The target was a cupin type-2 domain-containing protein.

Target sequence: MPLSSTEDRLGRPSRSRVEKKQRRKSANFNFSLVNFYAGAKNKFHSHTSDQILFVTKGEGIVASEAEEVGISTGDTAFIPAGEKHWHGAADGQDFTHISLTGADSETTQYDD

Starting nanobody (VHH), numbered sequentially along the chain: EVQLVESGGGLVQAGGSLRLSCVASGIDISGNWLAWYRQPPGNERDWVATIVLGVTEYADSVKGRFTVSRDNAKNTLYLQMNSLEPEDTATYYCWDNNVYIWGQGTLVTVSS

Predicted starting complex, target first:
């Protein structure tokens, strides 16, 4: 299971599963560490699975079309499958979080 | 904002080579699940190649001709395209699966 950007592991999208070429990969989950700098934020998107974010460092924002919520180190955000949202670092802050989705989750990005 | 900016596209003769670059800002791409996609004129966006940590995977149509790599110090993803064919004509996009962001694309035209 890839745990950080420095791990020599595994995991990529494909029509056939790339995990056959790797020593170990979760059949059920995509698990990753994500680093945002200087208030950077992604764009509205949705996933076909639920998503859990766990904040490991810094200050972030998770936003749906209806609301924006600040999150900080130790907080967990739960984003239901299909919910249109964005997230990233709070203004002027860095933000690191774990992301957990279903292994077969597909993402739709709405802007651009 | 998180941004991915592709460059290196252009007009090239069949049998030629190009190297595409995708420079990221607002995030650290080290270890991220990164991919190249391409969209031929009038068609859907097709997967080309993926890199996560040091593991790569390729679409069957480009295996042996294309190589994906990254330079973590420059926060840049590359696609080396060799032995280009007219069927490789497309707009090429980079995608970061950790933050769900597309680049704006760079056009590659392969003439016969």
């Amino acid at each position: 299971m890839p745990l950080s950007s420095t791990e020599d592991r595994l995991g990529r999208p494909s029509r056939s599963r790339v995990e056959k070429k790797q020593r170990r990969k979760s059949a059920n989950f995509n698990f990753s560490l994500v680093n945002f700098y200087a208030g950077a934020k992604n764009k509205f998107h949705s996933h076909t699975s639920d998503q859990i974010l766990f904040v490991t460092k810094g200050e972030g924002i998770v936003a749906s079309e209806a609301e924006e919520v600040g999150i900080s180190t130790g907080d967990t955000a739960f984003i239901p499958a299909g919910e249109k949202h964005w997230h990233g670092a709070a203004d002027g802050q860095d933000f690191t979080h774990i992301s957990l989705t279903g292994a077969d989750s597909e993402t739709t990005q709405y802007d651009d | 904002e998180v941004q991915l900016v592709e460059s290196g596209g252009g007009l090239v003769q069949a049998g030629g080579s190009l190297r595409l670059s995708c420079v990221a800002s607002g995030i650290d791409i080290s270890g991220n699940w990164l991919a190249w996609y391409r969209q031929p004129p009038g068609n859907e966006r097709d997967w080309v190649a993926t890199i996560v940590l040091g593991v790569t995977e390729y679409a069957d149509s480009v295996k042996g001709r294309f190589t994906v790599s990254r330079d973590n110090a420059k926060n840049t993803l590359y696609l080396q395209m060799n032995s280009l064919e007219p069927e490789d004509t497309a707009t090429y996009y980079c995608w970061d699966n950790n933050v769900y962001i597309w680049g704006q694309g760079t056009l590659v035209t392969v003439s016969s």

All structures and binding effects described here were predicted by computation, and none was measured in the laboratory.

## Candidate 1: G26H

The predicted affinity of the G26H variant came out far behind that of the parent sequence, the best design so far. Gly26, in the binder's CDR1, had formed a main-chain hydrogen bond with the backbone of target Tyr37. With histidine there, no reliable binding pose emerged. The loop may have needed glycine's small size or backbone freedom, and the replacement was dropped.

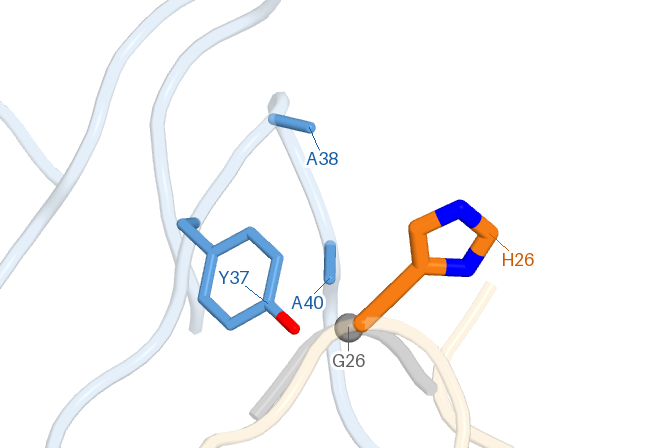
Close-up of G26H with target Tyr37, Ala38 and Ala40, showing the old side chain in gray, the new one in orange and target residues in blue. Here and below, any dashes link polar atoms that lie close in one sampled model; the discussion ignores those that don't recur across predictions.

## Candidate 2: D28S

The replacement D28S was made in CDR1, and predicted binding was essentially unchanged. Although the pose moved, serine, like aspartate, bonded through its backbone to that of target Asn35 and lay against target Tyr37. The negative charge therefore seemed dispensable. The parent sequence was kept.

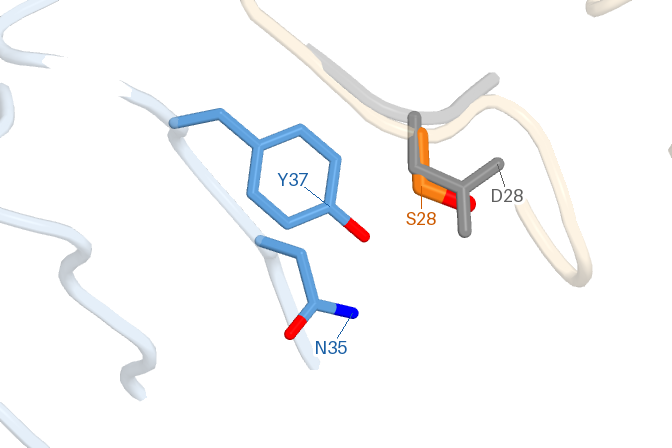
Close-up of D28S with target Asn35 and Tyr37.

## Candidate 3: V99G

Variant V99G, in CDR3, showed a loss in predicted affinity. Val99 had rested against target Phe36 while its backbone hydrogen-bonded to target Asn42. The glycine variant could not be placed with confidence and was discarded. Removing the side chain probably sacrificed hydrophobic contact and loosened the loop.

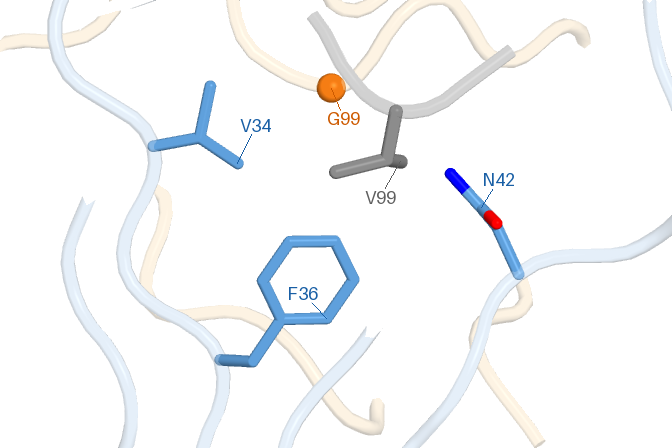
Close-up of V99G with target Val34, Phe36 and Asn42.

## Candidate 4: D28N

For D28N, the predicted outcome was a loss of affinity. The backbone bond to target Asn35 and the contact with target Tyr37 gave way to an uncertain pose. Since uncharged serine had been tolerated, loss of charge was an unlikely cause, and the contacts offered no explanation. Asp28 was retained.

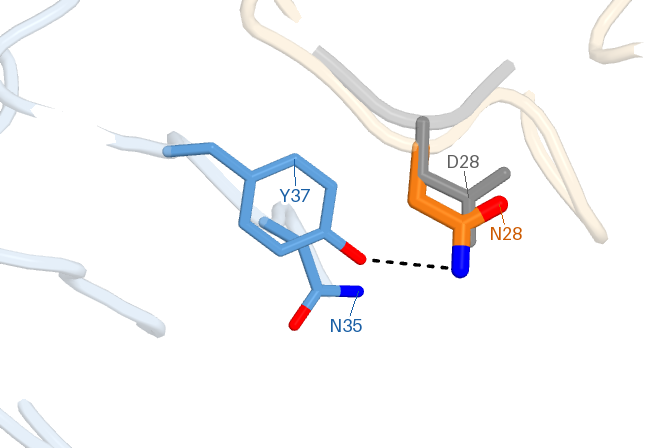
Close-up of D28N with target Asn35 and Tyr37.

## Candidate 5: S30A

Given S30A, the variant was expected to roughly equal the parent sequence in binding. The pose shifted, but neither serine nor alanine at this CDR1 position touched the target consistently, so the hydroxyl appeared to contribute little. The replacement was not adopted.

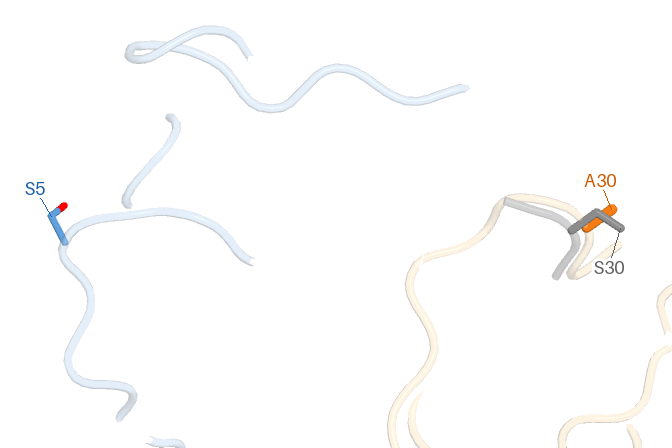
Close-up of S30A with target Ser5.

## Candidate 6: V55P

For the V55P variant, modelled affinity held about steady. Val55, in CDR2, had only grazed target Gln22. In an altered pose, proline lay against target Arg23, and binder Asp28 gained a hydrogen bond to target Tyr37. These contacts brought no evident net benefit, and the parent sequence stood.

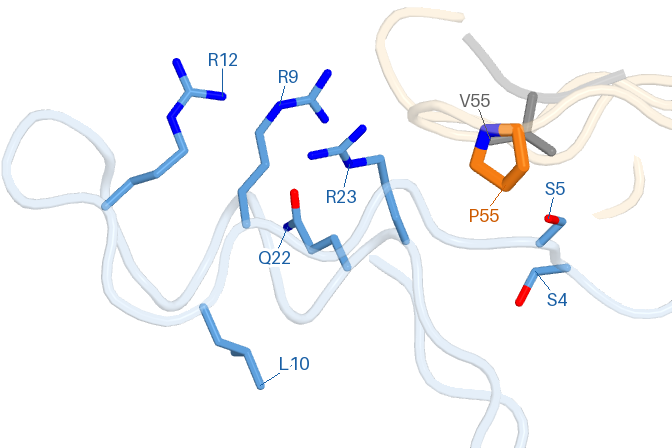
Close-up of V55P with nearby target residues, including Gln22 and Arg23.

## Candidate 7: G26T

The computed affinity of the G26T variant came out behind that of the parent sequence. Where glycine had bonded to the backbone of target Tyr37, threonine left the complex without a dependable pose. Its branched side chain restricts the backbone, which may have hindered that bond. Gly26 was kept.

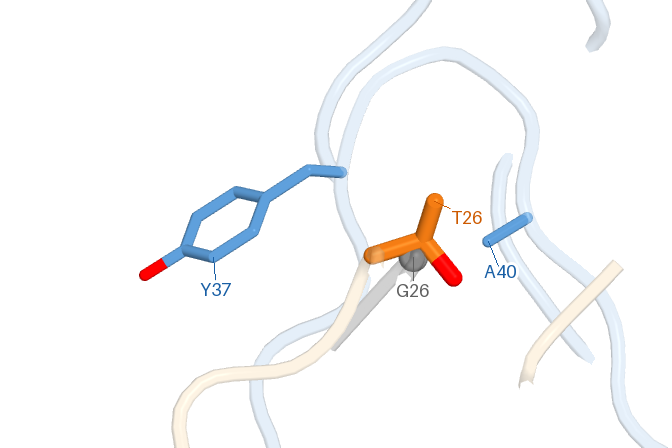
Close-up of G26T with target Tyr37 and Ala40.

## Candidate 8: I27T

The replacement I27T was made in CDR1, and the predicted outcome for binding was an improvement. Ile27 had made nonpolar contact with target Phe36, whereas threonine hydrogen-bonded to the backbone of target Asn35. The pose adjusted, and binder Asp28 lost its own backbone bond to Asn35. Threonine keeps isoleucine's branching but adds a hydroxyl, which plausibly suited the available backbone groups of this target strand. I27T was carried into the parent sequence.

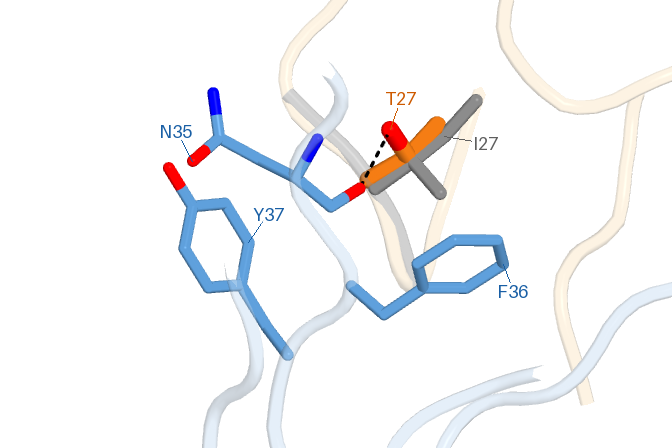
Close-up of I27T with target Asn35, Phe36 and Tyr37.

## Candidate 9: D28W

Variant D28W showed a gain in predicted affinity. In the new parent sequence, Asp28 had merely leaned on target Tyr37. Tryptophan lay against both Tyr37 and target Asn35, and its backbone hydrogen-bonded to Asn35. As the pose moved, binder Gly26 added a backbone bond to the Tyr37 side chain, and binder Thr27 reached the Asn35 side chain.

In CDR3, Trp95 lost contact with target Thr107, and Tyr100 lost its hydrogen bond to target Gln51. The broad indole ring, offering more surface than aspartate, serine or asparagine, may have seated CDR1 well enough to outweigh these losses. D28W joined I27T in the parent sequence.

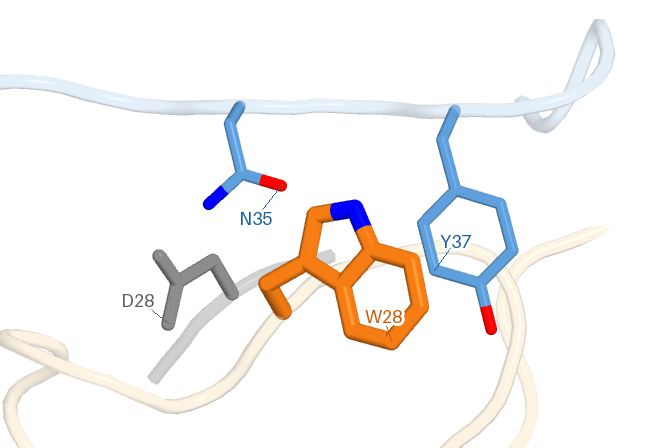
Close-up of D28W with target Asn35 and Tyr37.

## Candidate 10: T27H

For T27H, the predicted outcome was a large loss of affinity. Thr27 had hydrogen-bonded to both the backbone and the side chain of target Asn35, and histidine yielded no trustworthy pose. Although histidine can also form hydrogen bonds, its ring probably lacked the fit of the branched threonine and isoleucine. Thr27 stayed.

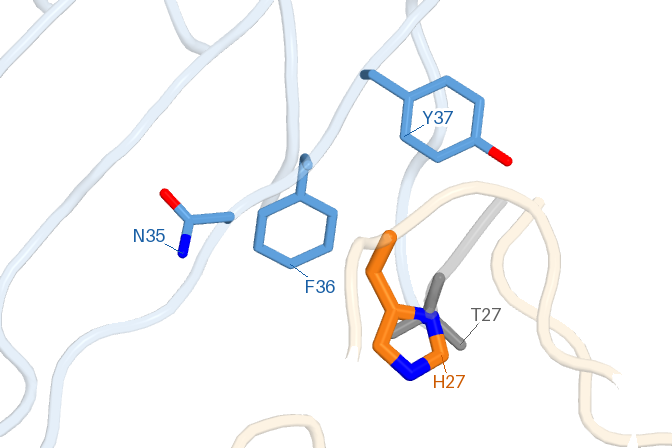
Close-up of T27H with target Asn35, Phe36 and Tyr37.

## Candidate 11: Y100L

Given Y100L, the variant was expected to fall far short of the parent sequence in binding. Tyr100, in CDR3, had lain against His45, His47 and Thr107 on the target's strands. Leucine, in a shifted pose, kept His45 and Thr107 but lost His47. Being neither aromatic nor polar, it may have had nothing to offer this polar patch in exchange. It was not retained.

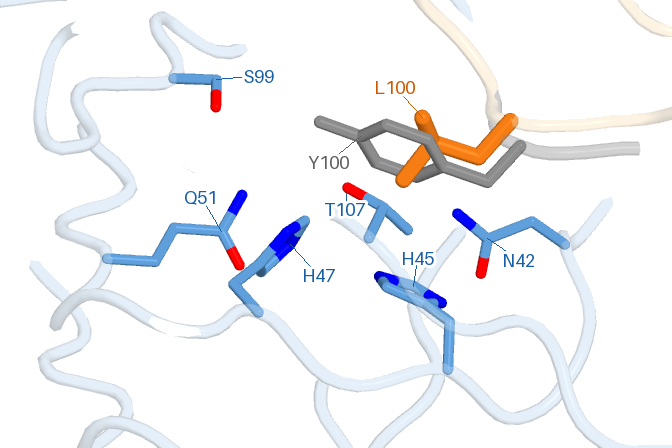
Close-up of Y100L with nearby target residues, including His45, His47 and Thr107.

## Candidate 12: G31L

For the G31L variant, predicted affinity declined sharply. Gly31, in CDR1, had made no persistent contact with the target, yet leucine left the binding pose unresolved. Lost contacts could not explain this, and an effect on loop shape was a possibility. The replacement was dropped.

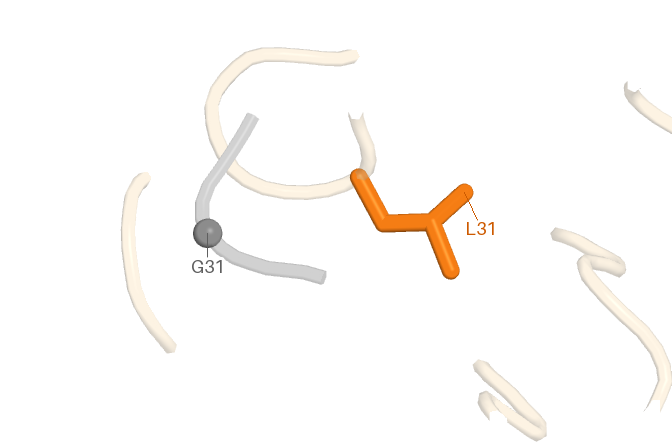
Close-up of G31L laid onto the earlier design's pose, with no target residue close enough to be drawn.

## Candidate 13: N32L

The modelled affinity of the N32L variant came out far behind that of the parent sequence. Asn32, in CDR1, had only brushed target Asn35, and no convincing pose was found with leucine. So light a contact hardly accounted for the decline, though the polar amide may have supported the loop itself. Asn32 was kept.

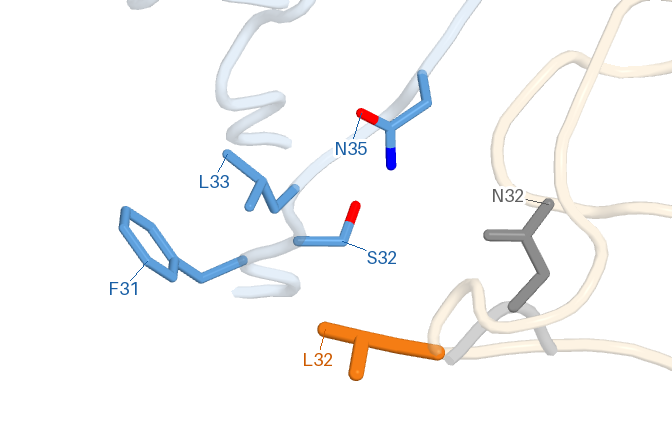
Close-up of N32L with target Phe31, Ser32, Leu33 and Asn35.

## Candidate 14: T50D

The replacement T50D was made in CDR2, with no appreciable change in predicted binding. Thr50 had lacked a stable target contact, while aspartate formed a salt bridge with target Arg15 in a changed pose. The cost of stripping water from the charged groups may have offset their attraction. The parent sequence was unchanged.

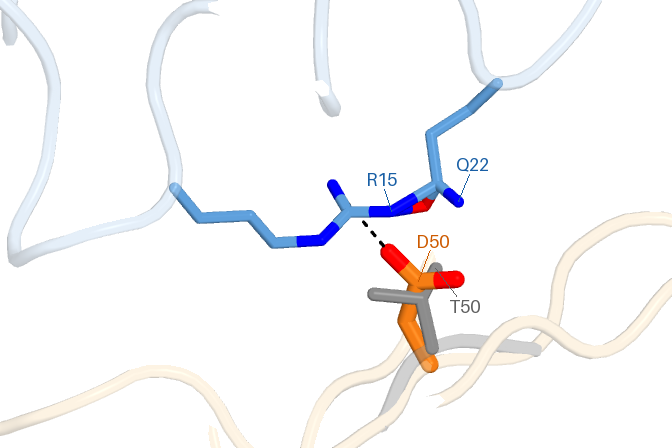
Close-up of T50D with target Arg15 and Gln22, with the old binder laid onto the new pose.

## Candidate 15: G26S

Variant G26S showed a large loss in predicted affinity. Gly26 by then bonded to both the backbone and the side chain of target Tyr37, and serine gave no well-defined complex. That so small a residue was disfavored suggested a need for a backbone conformation, or a close approach, open mainly to glycine. Serine was not adopted.

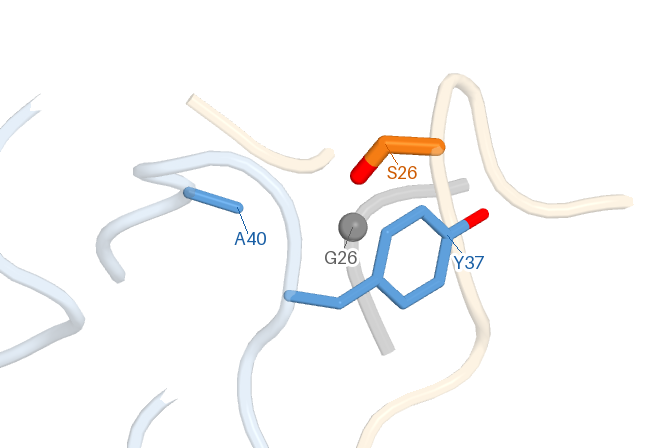
Close-up of G26S laid onto the earlier design's pose, with target Tyr37 and Ala40.

## Candidate 16: G31M

For G31M, the predicted outcome was a large loss of affinity. Glycine had no lasting target contact to lose, but the methionine variant could not be positioned reliably. Flexible methionine thus fared like branched leucine, consistent with CDR1 needing a very small or pliable residue here. Gly31 remained.

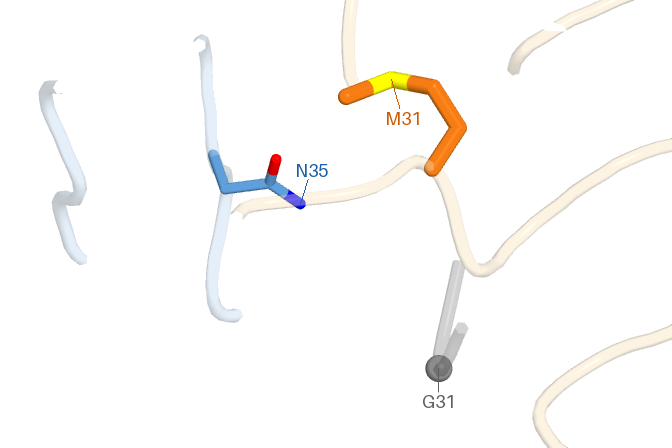
Close-up of G31M laid onto the earlier design's pose, with target Asn35.

## Candidate 17: G26E

Given G26E, the variant was expected to bind far more weakly than the parent sequence. Glycine's hydrogen bonding with target Tyr37 again gave way to an indeterminate pose. With histidine, threonine and serine also disfavored, the likelier cause was the loss of glycine rather than the added charge. The replacement was discarded.

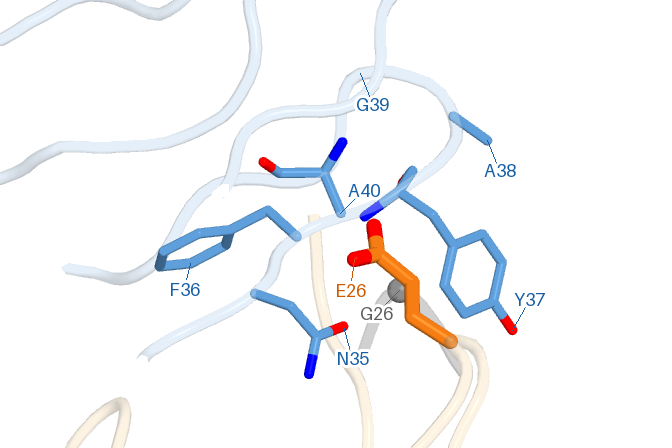
Close-up of G26E laid onto the earlier design's pose, with target residues Asn35 through Ala40.

## Candidate 18: W33K

For the W33K variant, predicted affinity improved. Trp33, in CDR1, had rested against Thr6 near the target's N-terminus, whereas lysine made no consistent target contact and the pose shifted. No new contact explained the gain. Exchanging a bulky ring for a flexible, water-compatible side chain may have let the binder settle more favorably. W33K was carried into the parent sequence.

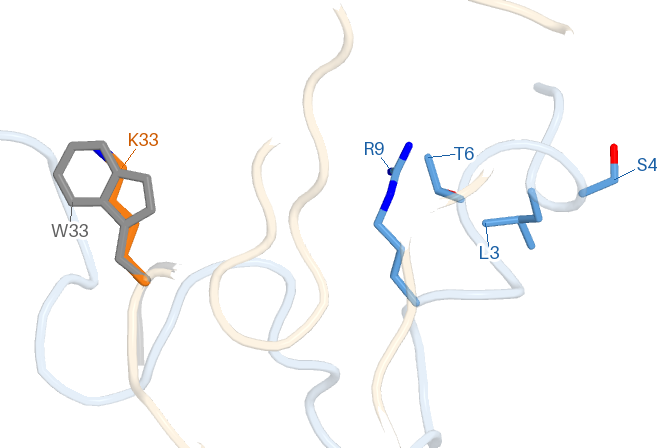
Close-up of W33K with target Leu3, Ser4, Thr6 and Arg9.

## Candidate 19: Y100T

The predicted affinity of the Y100T variant came out about even with that of the parent sequence. Like leucine, threonine kept contact with target His45 and Thr107 and lost target His47, but it also hydrogen-bonded to target Asn42 and His45. These bonds may have compensated for the missing ring, although leucine had been tried before W33K was present. Tyr100 was retained.

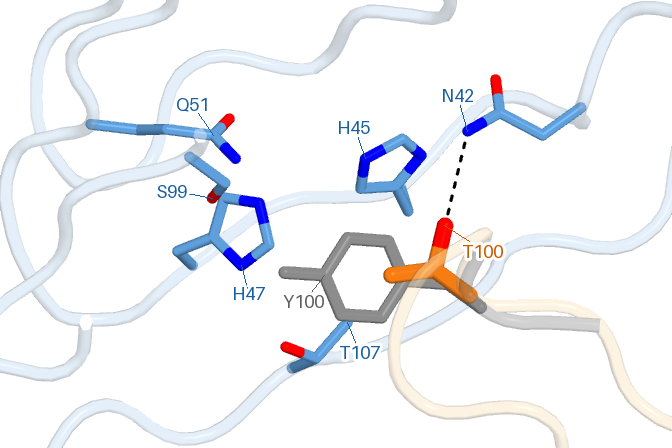
Close-up of Y100T with nearby target residues, including Asn42, His45, His47 and Thr107.

## Final design and target preferences

The best design carried I27T+D28W+W33K. It was predicted to bind far better than the starting nanobody, and its interface was modelled with confidence.

Final sequence: EVQLVESGGGLVQAGGSLRLSCVASGTWISGNKLAWYRQPPGNERDWVATIVLGVTEYADSVKGRFTVSRDNAKNTLYLQMNSLEPEDTATYYCWDNNVYIWGQGTLVTVSS

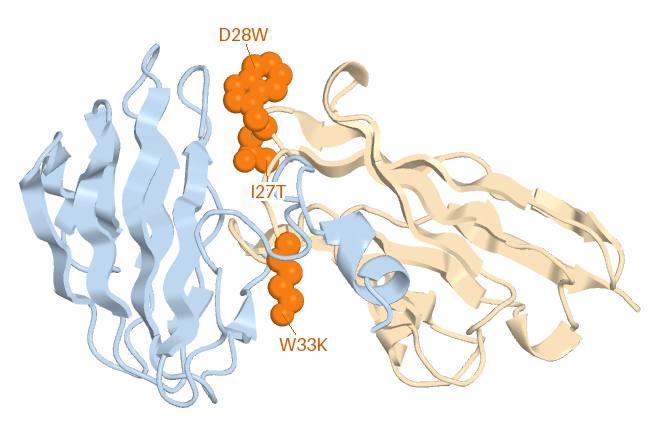
The whole final complex, with the target in pale blue, the binder in pale orange and the side chains that differ from the start as orange spheres.

The predictions favored a binder that engaged the target's Leu33–Phe36 strand and the following loop with both hydrogen bonds and close side-chain contact. In CDR1, they favored glycine at position 26 to bond with target Tyr37, a small hydroxyl-bearing threonine at 27 to bond with target Asn35, and a broad aromatic tryptophan at 28 to cover both.

In CDR3, the predictions favored keeping hydrophobic Val99 against target Phe36. Position 100, facing target His45 and Thr107, accepted either tyrosine's ring or threonine's hydrogen bonding. Binder residues left unvaried completed the interface: Asn98 met target Leu33 and Val34, Ile101 met target Asn42 and Lys43, and framework Val2 met target Phe36, Ala40 and Lys41.

The changes disfavored in the binder were every replacement tried at Gly26, histidine at 27, asparagine at 28, long hydrophobic side chains at 31, leucine at 32 or 100, and glycine at 99. Outside the main interface, new contacts with target Arg15 or Arg23 brought no predicted advantage, and lysine was favored over tryptophan at binder position 33 despite making no lasting contact.